# Antibody substitutions against a PABC domain

The target is the PABC domain of *Candida glabrata* polyadenylate-binding protein (cytoplasmic and nuclear): GFARNGPAANQFYQQKQRQALGEELYKRIFSRTNDEEAAGKITGMILDLPPQEVVPLLENDELFEQHFKEASAAYESFKQ

The starting binder is an antibody Fv: VH: QVQLVQSGAEVKKPGSSVKVSCKASGGNFDDFVFSWVRQAPGQGLEYLGEVIPILDKTNYNKKFKGRVTITADKSTSTAYMELSSLRSEDTAVYYCARSFYQEYVRASRLQYWGQGTMVTVSS VL: DVVMTQSPLSLPVTLGQPASISCRSSQSLLSDFGDNRLNWFQQRPGQSPRRLIYKASVRSSGVPDRFSGSGSGTDFTLKISRVEAEDVGVYYCMQDLEDPLTFGQGTKLEIK

This is the structural model for those sequences.
């Protein structure tokens, strides 16, 4: 983390954390979809979760698969 | 389904301006970057610039700096390119193209293209 | 600006035979994400360009598997395993690592 200068720095750091989490999830999700738009939208749905629910997905494959399947189904339903 | 429909062909005199429209359908307008590329008769492709509507941000090829203006109108899902101080060498087909945009995605560019708009500059 | 150089500029091919097009960039196209920012486009006679390949090797949706891309850094190749009549047209490489986006000169593929 990089939260050393109070509230403004915390907001900047939280935005940077979201960016980094998104990039990591996107790489993994793109390898599954082979479709940049689908992967981006699915990643966005997962990033709408609170950060404490997102971070464990990077380290827990079963939890990742559960959320990936749920977000993918939502994406496919929304696309229709 | 994705469609980029451009305005019709134009004939212009040197020194005038042209504004080409690109109406987008398929998906949310704010999810995309709209880029402009031209092709002179019998020649290759040349990038002019782009607009990122959700950021209200533009990027221009410096070769055309000062002559090109690219805008977007969310209410009509339409992107525009205006080229001023026209010269005969600006005679070309002008294409709009669309790319997916998201802050954590480095999406590859120019996925979908419009049909092109022929702009002829002659005296 | 990044200079993109294609070869050959003219490529006559017999139907059913393979074709290969080279693209070189004046600087590495490898991004800090680890992907190569190189795209291939096909422009059939009288039509708009169509993206075939992105990230050097990923086929766009609906592109037949006889098209493949390879390479990294500064040297890239587009291959067509068996040329079909509908493959006639001009092929362009393009880099999207640096602004402005820049294209190669094009390679005209024609049936001999």
């Amino acid at each position: 983390g990089f939260a050393r200068n109070g509230p403004a720095a915390n907001q900047f750091y939280q935005q940077k954390q979201r960016q980094a989490l998104g990039e990591e999830l996107y790489k993994r999700i793109f390898s599954r979809t082979n479709d940049e738009e689908a992967a981006g939208k699915i990643t966005g749905m997962i990033l709408d979760l609170p950060p404490q629910e997102v971070v464990p997905l990077l380290e827990n494959d079963e939890l990742f698969e559960q959320h990936f399947k749920e977000a993918s189904a939502a994406y496919e339903s929304f696309k229709q | 389904q994705v469609q980029l429909v451009q305005s019709g062909a134009e004939v212009k005199k040197p020194g005038s301006s042209v504004k080409v429209s690109c109406k987008a359908s398929g998906g949310n307008f704010d999810d995309f970057v709209f880029s402009w590329v031209r092709q002179a008769p019998g020649q290759g492709l040349e990038y002019l610039g782009e607009v990122i509507p959700i950021l209200d941000k533009t990027n221009y090829n410096k070769k055309f700096k000062g002559r090109v203006t690219i805008t977007a109108d969310k209410s009509t899902s339409t992107a525009y390119m205006e080229l001023s101080s026209l010269r005969s060498e600006d005679t070309a087909v002008y294409y709009c193209a669309r790319s997916f945009y998201q802050e954590y995605v480095r999406a590859s560019r120019l996925q979908y293209w419009g049909q092109g708009t022929m702009v002829t500059v002659s005296s | 600006d990044v200079v993109m150089t294609q070869s050959p500029l003219s490529l006559p091919v017999t139907l059913g035979q393979p074709a290969s097009i080279s693209c070189r960039s004046s600087q590495s196209l490898l991004s800090d994400f680890g992907d190569n920012r190189l795209n291939w486009f096909q422009q059939r006679p009288g039509q708009s360009p169509r993206r075939l390949i992105y990230k050097a090797s990923v086929r766009s949706s609906g592109v037949p598997d006889r098209f493949s891309g390879s390479g990294s850094g500064t040297d890239f190749t587009l291959k067509i395993s068996r040329v079909e009549a509908e493959d006639v047209g001009v092929y362009y490489c393009m880099q999207d690592l640096e602004d402005p986006l820049t294209f190669g000169q094009g390679t005209k593929l024609e049936i001999k």

Binder residues carry H: or L: for the heavy or light chain, and target residues have no prefix. Numbering is sequential along each chain. All structures and binding changes here are computed predictions, not experimental observations.

The site is helical and lies between Gln15 and Leu47. At the start, H:Phe100 rests against Glu37, Gly40 and Lys41, while H:Tyr104 reaches Thr43 and Leu47, among others. H:Asp31 pairs with Lys41, and the light chain meets Glu23, Lys27, Phe30 and Glu36. Each trial modifies the incumbent, the best design so far.

## Trial 1

How would binding shift if the binder took on H:S108Y + L:K55F?

It would likely weaken greatly. H:Ser108 hydrogen-bonds to Glu36, while L:Lys55 forms a salt bridge with it and touches Phe30. Bulky aromatics may spoil this polar arrangement, but the variant cannot be placed reliably, so its contacts are unknown.

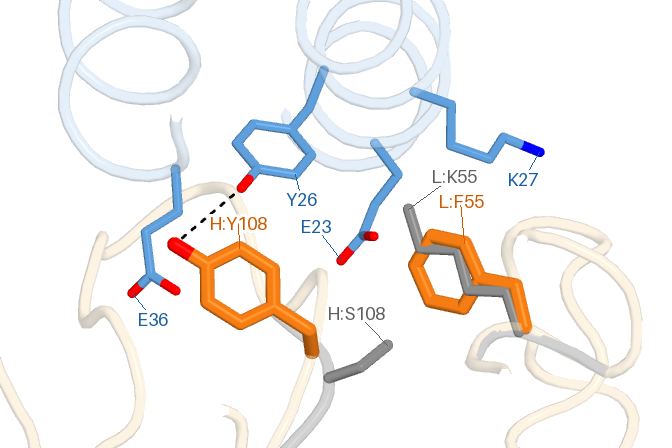
H:S108Y + L:K55F near Tyr26 and Glu36, with the old binder overlaid on the new pose (old side chains gray, new ones orange, target residues blue). Dashes in these pictures mark polar contacts in a single prediction; a bond that most other predictions lack is treated as absent in the text.

## Trial 2

After H:F100I + H:A107P, does the binder attach better?

No, it is predicted to attach less well. In CDR-H3, H:Ile100 touches Glu36 and Glu37 but gives up the phenylalanine's contacts with Gly40 and Lys41. H:Pro107, like alanine, only grazes Glu36. The lost packing may outweigh gains at Gly22 and Glu23, though proline's rigidity could also contribute.

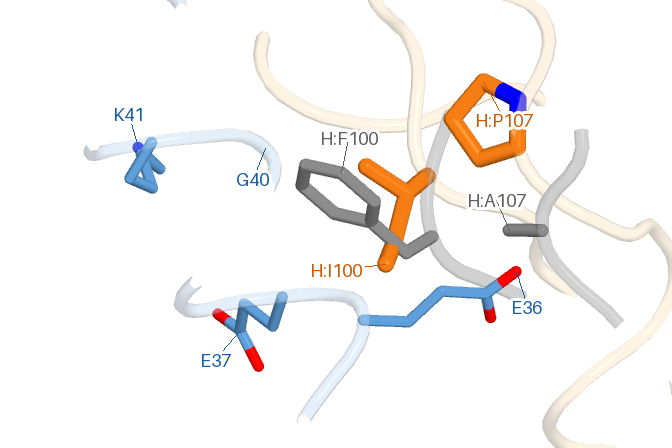
H:F100I + H:A107P beside Glu36, Glu37, Gly40 and Lys41.

## Trial 3

Is binding preserved, improved or reduced following H:F32Y?

Improved, by prediction, and the variant becomes the incumbent. H:Phe32 in CDR-H1 hardly reaches Glu37, whereas tyrosine lies against it and forms a hydrogen bond. The added hydroxyl probably gives the carboxylate a partner without sacrificing the ring.

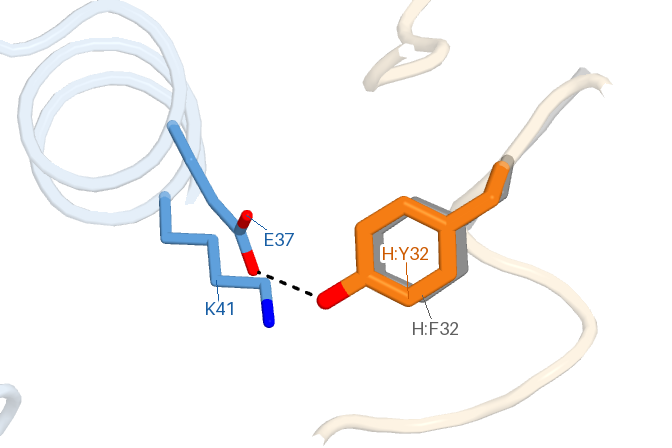
H:F32Y beside Glu37 and Lys41.

## Trial 4

Is the H:T58A variant predicted to improve on the incumbent?

Yes, it is an improvement and is carried forward. Neither threonine nor alanine at this CDR-H2 position keeps a steady contact with the target, so the contacts do not explain the gain.

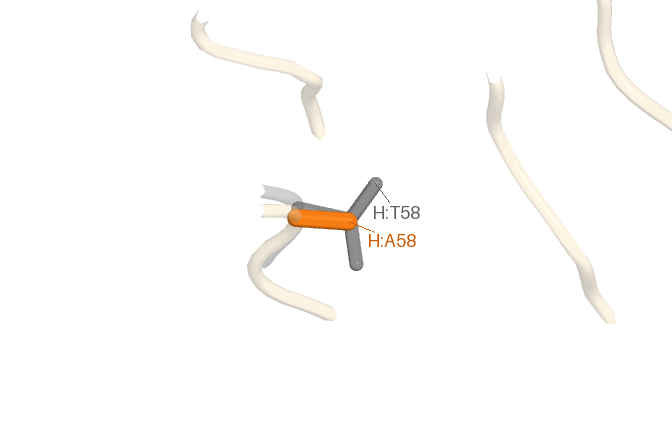
H:T58A, with no target residue near enough to draw.

## Trial 5

How would binding shift with H:F100L?

It would likely weaken. Like isoleucine earlier, leucine touches Glu36 and Glu37 and leaves Gly40 and Lys41. The binder shifts, and H:Tyr104 reaches Arg18 but loses Gly22, Glu23 and its hydrogen bond to Gly40. In this setting, a flat ring may cover the exposed backbone at glycine better than a branched chain does.

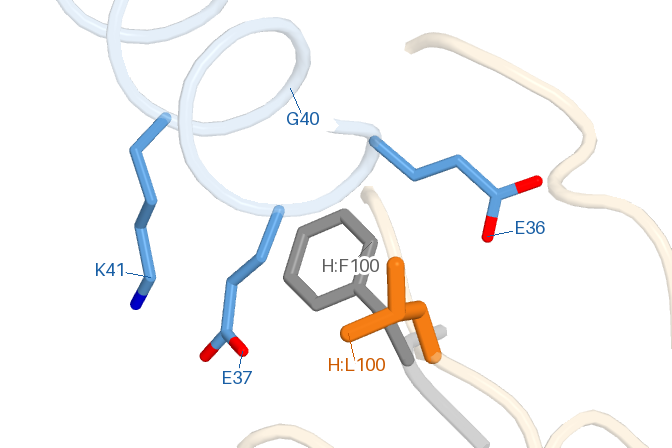
H:F100L beside Glu36, Glu37, Gly40 and Lys41.

## Trial 6

Does the binder attach better after H:E103P + H:Y104F + H:A107F?

No, modelled attachment is weaker. Proline removes the salt bridge from H:Glu103 to Arg18, and the backbone hydrogen bond to Gln19 goes too. H:Phe104 lacks tyrosine's hydrogen bonds to the Gly40 and Gly44 backbone. H:Phe107 gains packing against Tyr26, Glu36 and Gly40, but the pose moves and H:Ser108 releases Glu36. The polar losses plausibly exceed the gains, despite new hydrogen bonds elsewhere.

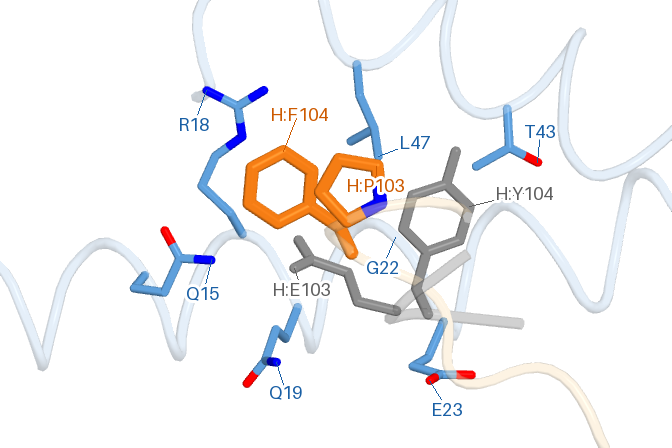
H:E103P + H:Y104F near Arg18, Gln19, Glu23 and Leu47.

## Trial 7

Does H:F100L + H:A107M + H:Q111K preserve, improve or reduce binding?

It slightly improves predicted binding, and all three substitutions enter the incumbent. Where alanine only brushes Glu36, H:Met107 lies across Tyr26, Glu36 and Gly40. H:Lys111 replaces a glutamine with no lasting contact and forms a salt bridge with Glu36.

The binder repositions, with H:Gln102 taking over from H:Tyr104 in bonding to the Gly40 backbone. H:Leu100 now keeps Glu37, Gly40 and Lys41. Since leucine alone is unfavorable in trial 5, one or both companions probably compensate for it.

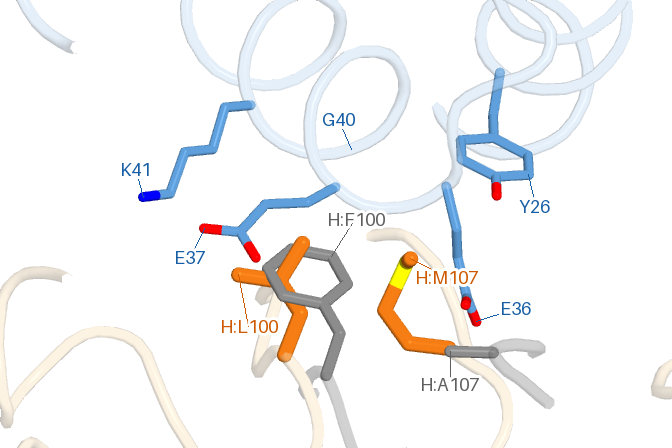
H:F100L + H:A107M near Tyr26, Glu36, Glu37, Gly40 and Lys41.

## Trial 8

Is H:Q102H + H:M107F expected to be an improvement?

No, it is a predicted step backward. H:His102 touches Leu47 but loses glutamine's hydrogen bond to Gly40. H:Phe107 keeps Tyr26 and Gly40 but not Glu36. Nearby, H:Leu100 leaves Gly40 and H:Tyr104 leaves Leu47. Rigid rings may fit this loop less easily than flexible chains, though neither substitution is isolated.

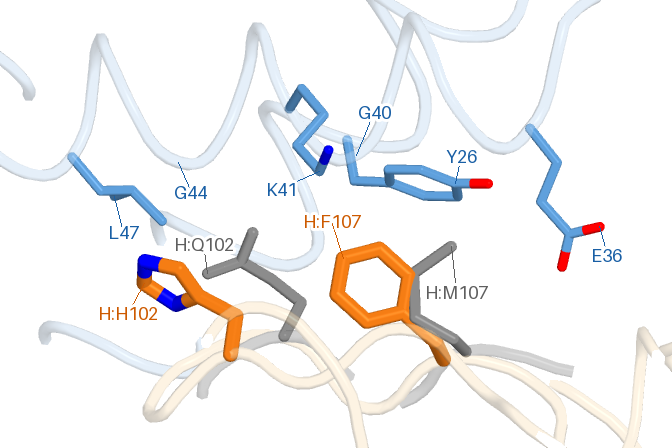
H:Q102H + H:M107F near Tyr26, Glu36, Gly40 and Leu47.

## Trial 9

How would binding respond to H:D30L + H:M107I + L:S31D?

It would probably stay about the same, so the incumbent remains. H:Ile107 retains only Tyr26 from methionine's contacts, and H:Gln102 trades its Gly40 hydrogen bond for packing. The other substituted positions make no steady target contact before or after. A new salt bridge from H:Arg98 to Glu37 may offset the losses.

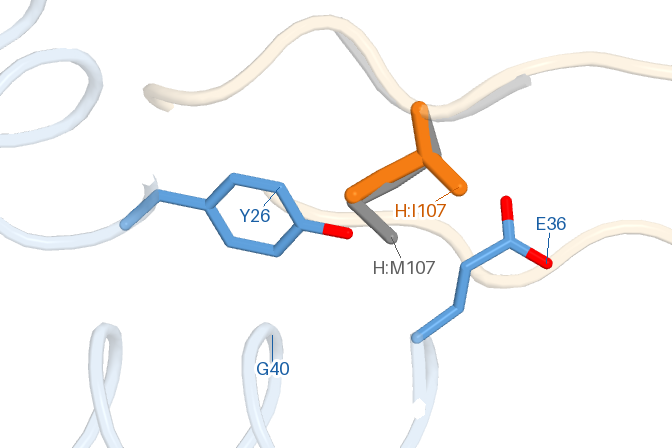
H:M107I beside Tyr26, Glu36 and Gly40.

## Trial 10

After H:Q102N, does the binder hold the target better?

No, it is predicted to hold less well. Asparagine keeps the hydrogen bond to the Gly40 backbone, but H:Tyr104 loses Gln19 and L:Val58 loses Phe30. Reaching the same partner with a side chain one carbon shorter may pull other contacts out of place.

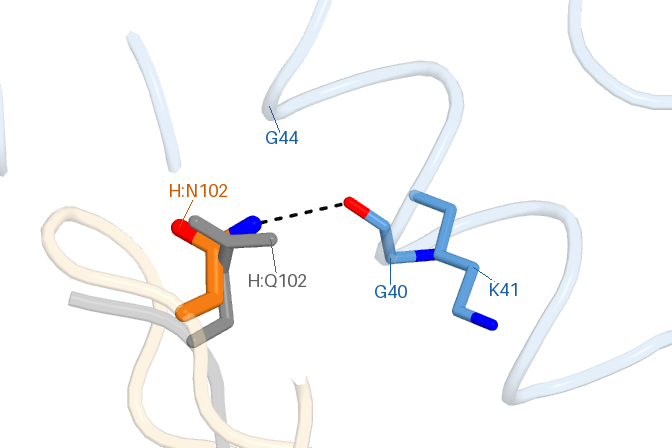
H:Q102N beside Gly40, Lys41 and Gly44.

## Trial 11

Is binding preserved, improved or reduced following L:F33R + L:K55Y?

Sharply reduced, in the prediction. L:Phe33 in CDR-L1 lies against Ala20 and Glu23, and its backbone bonds to Lys27. Arginine keeps only Glu23, adding a salt bridge. In CDR-L2, L:Tyr55 hydrogen-bonds to Tyr26 and touches Phe30, where lysine merely skims Tyr26. Meanwhile the heavy chain loses packing at Gly22, Glu37 and Gly40, suggesting that the new polar contacts cannot repay a poorer overall fit.

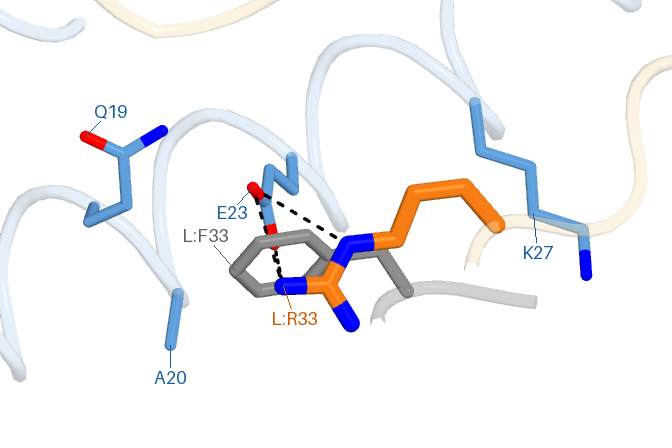
L:F33R near Gln19, Ala20, Glu23 and Lys27.

## Trial 12

Is the H:Y104N variant predicted to outperform the incumbent?

No, it is roughly equal and is not kept. Asparagine loses Leu47, keeps Arg18 and Gln19, and hydrogen-bonds to Gln19 through its own backbone. The large ring therefore seems dispensable in this pose.

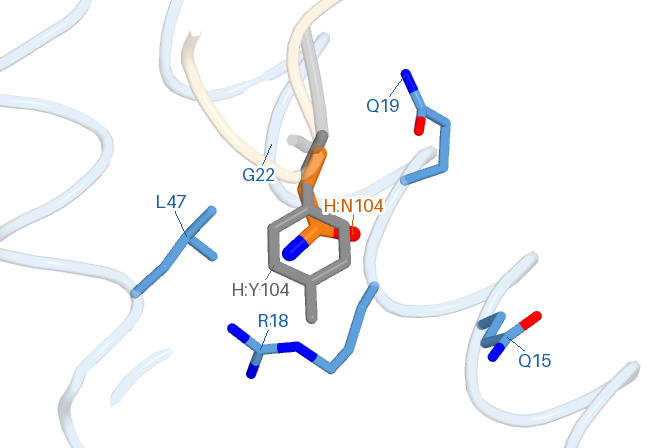
H:Y104N near Arg18, Gln19 and Leu47.

## Trial 13

How would binding shift if the binder took on H:D30L + L:V58I?

It would probably strengthen slightly, and both substitutions are kept. L:Ile58 in CDR-L2 meets Phe30 as valine does, perhaps more snugly with its extra carbon. H:Leu30, like aspartate, has no stable target contact. H:Tyr32 gains a hydrogen bond to Lys41, but this also appears in the unfavorable trials 8 and 10, so the cause remains uncertain.

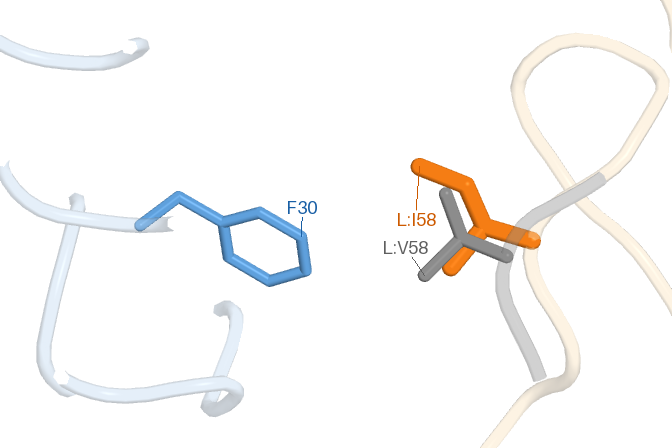
L:V58I beside Phe30.

## Trial 14

Does the binder attach better with H:L100H + H:Y104N + H:K111R?

No, computed attachment weakens. H:His100 keeps Glu37 and Lys41 but loses Gly40. H:Asn104 adds hydrogen bonds to Gln15 and Gln19, and H:Arg111 retains the Glu36 salt bridge. Elsewhere, H:Asp31 approaches the like-charged Glu37, and the hydrogen bonds from H:Tyr32 to Lys41 and H:Gln102 to Gly40 disappear. Because H:Y104N alone is about neutral in trial 12, the other substitutions or the combination are likelier causes.

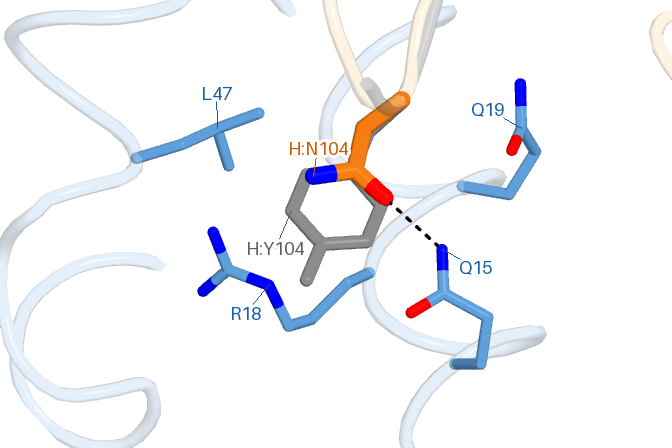
H:Y104N near Gln15, Arg18, Gln19 and Leu47.

## Trial 15

Does H:Q102H + H:Y104F + H:M107P preserve, improve or reduce binding?

It greatly reduces predicted binding. The substitutions remove the glutamine that bonds to Gly40, the tyrosine's hydroxyl, and the methionine spanning Tyr26, Glu36 and Gly40. Proline may also constrain the loop, but without a trustworthy pose any explanation is tentative.

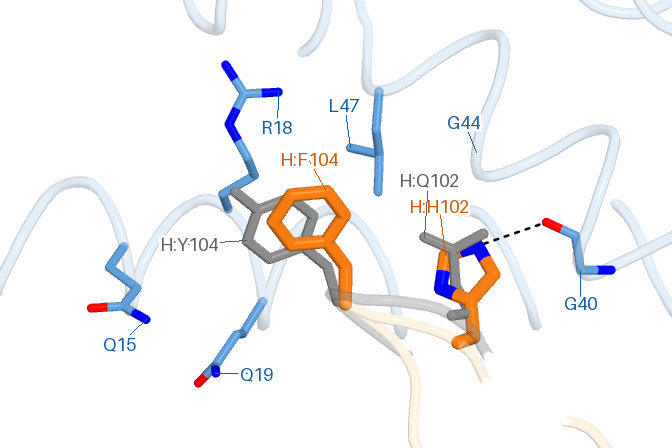
H:Q102H + H:Y104F near Arg18, Gln19, Gly40 and Leu47.

## Trial 16

Is H:Q102S + H:M107F + L:K55I predicted to be an improvement?

No, it is a large step backward. Serine may be too short to reach Gly40 as H:Gln102 does, and phenylalanine lacks the flexibility of H:Met107. Isoleucine removes the charge of L:Lys55, which only skims Tyr26. The variant's pose is too uncertain to show which change matters.

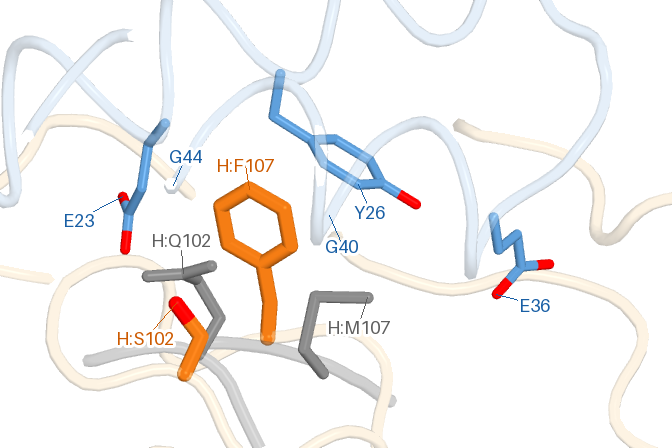
H:Q102S + H:M107F near Tyr26, Glu36, Gly40 and Gly44.

## What this target wants

The best design comes from trial 13 and is predicted to bind far better than the start. It carries H:D30L + H:F32Y + H:T58A + H:F100L + H:A107M + H:Q111K + L:V58I, and its interface is modelled with confidence.

Its sequence is: VH: QVQLVQSGAEVKKPGSSVKVSCKASGGNFLDYVFSWVRQAPGQGLEYLGEVIPILDKANYNKKFKGRVTITADKSTSTAYMELSSLRSEDTAVYYCARSLYQEYVRMSRLKYWGQGTMVTVSS VL: DVVMTQSPLSLPVTLGQPASISCRSSQSLLSDFGDNRLNWFQQRPGQSPRRLIYKASIRSSGVPDRFSGSGSGTDFTLKISRVEAEDVGVYYCMQDLEDPLTFGQGTKLEIK

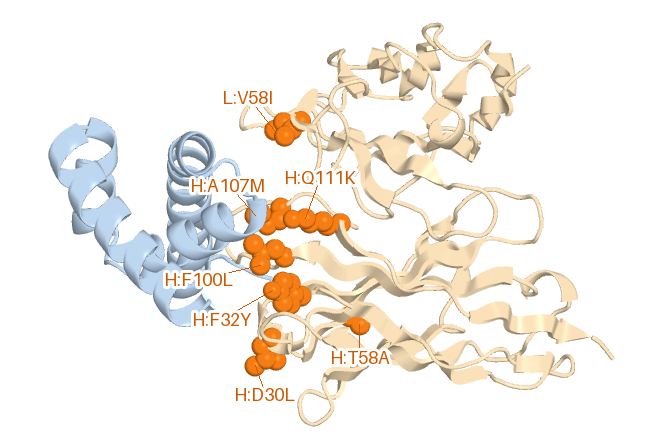
The whole final complex, with the target pale blue, the binder pale orange and side chains that differ from the start as orange spheres.

The predictions favor complementary partners for Glu36, Glu37 and Lys41. H:Lys111 and L:Arg51 pair with Glu36, H:Arg98 with Glu37, and H:Asp31 with Lys41. Tyrosine at H:32, which hydrogen-bonds to Glu37 and Lys41, is favored as a single substitution. So is alanine at H:58, for reasons the contacts do not reveal.

They also favor close coverage of Gly40, with a hydrophobic side chain at H:100, a glutamine-length amide at H:102, and methionine at H:107 reaching across to Tyr26. Context matters: leucine at H:100 is accepted only with accompanying substitutions, and isoleucine at H:107 is tolerated in one combination. H:104 accepts tyrosine or asparagine against Arg18 and Gln19. The light chain supplies nonpolar packing, with L:Phe33 against Ala20 and Glu23 and L:Ile58 against Phe30.

The predictions argue against shortening H:Gln102 or letting H:100 slip off Gly40. On the weaker evidence of combined substitutions, they also disfavor histidine at H:100 or H:102, phenylalanine or proline at H:107, tyrosine at H:108, arginine at L:33, and aromatic or hydrophobic replacements for L:Lys55.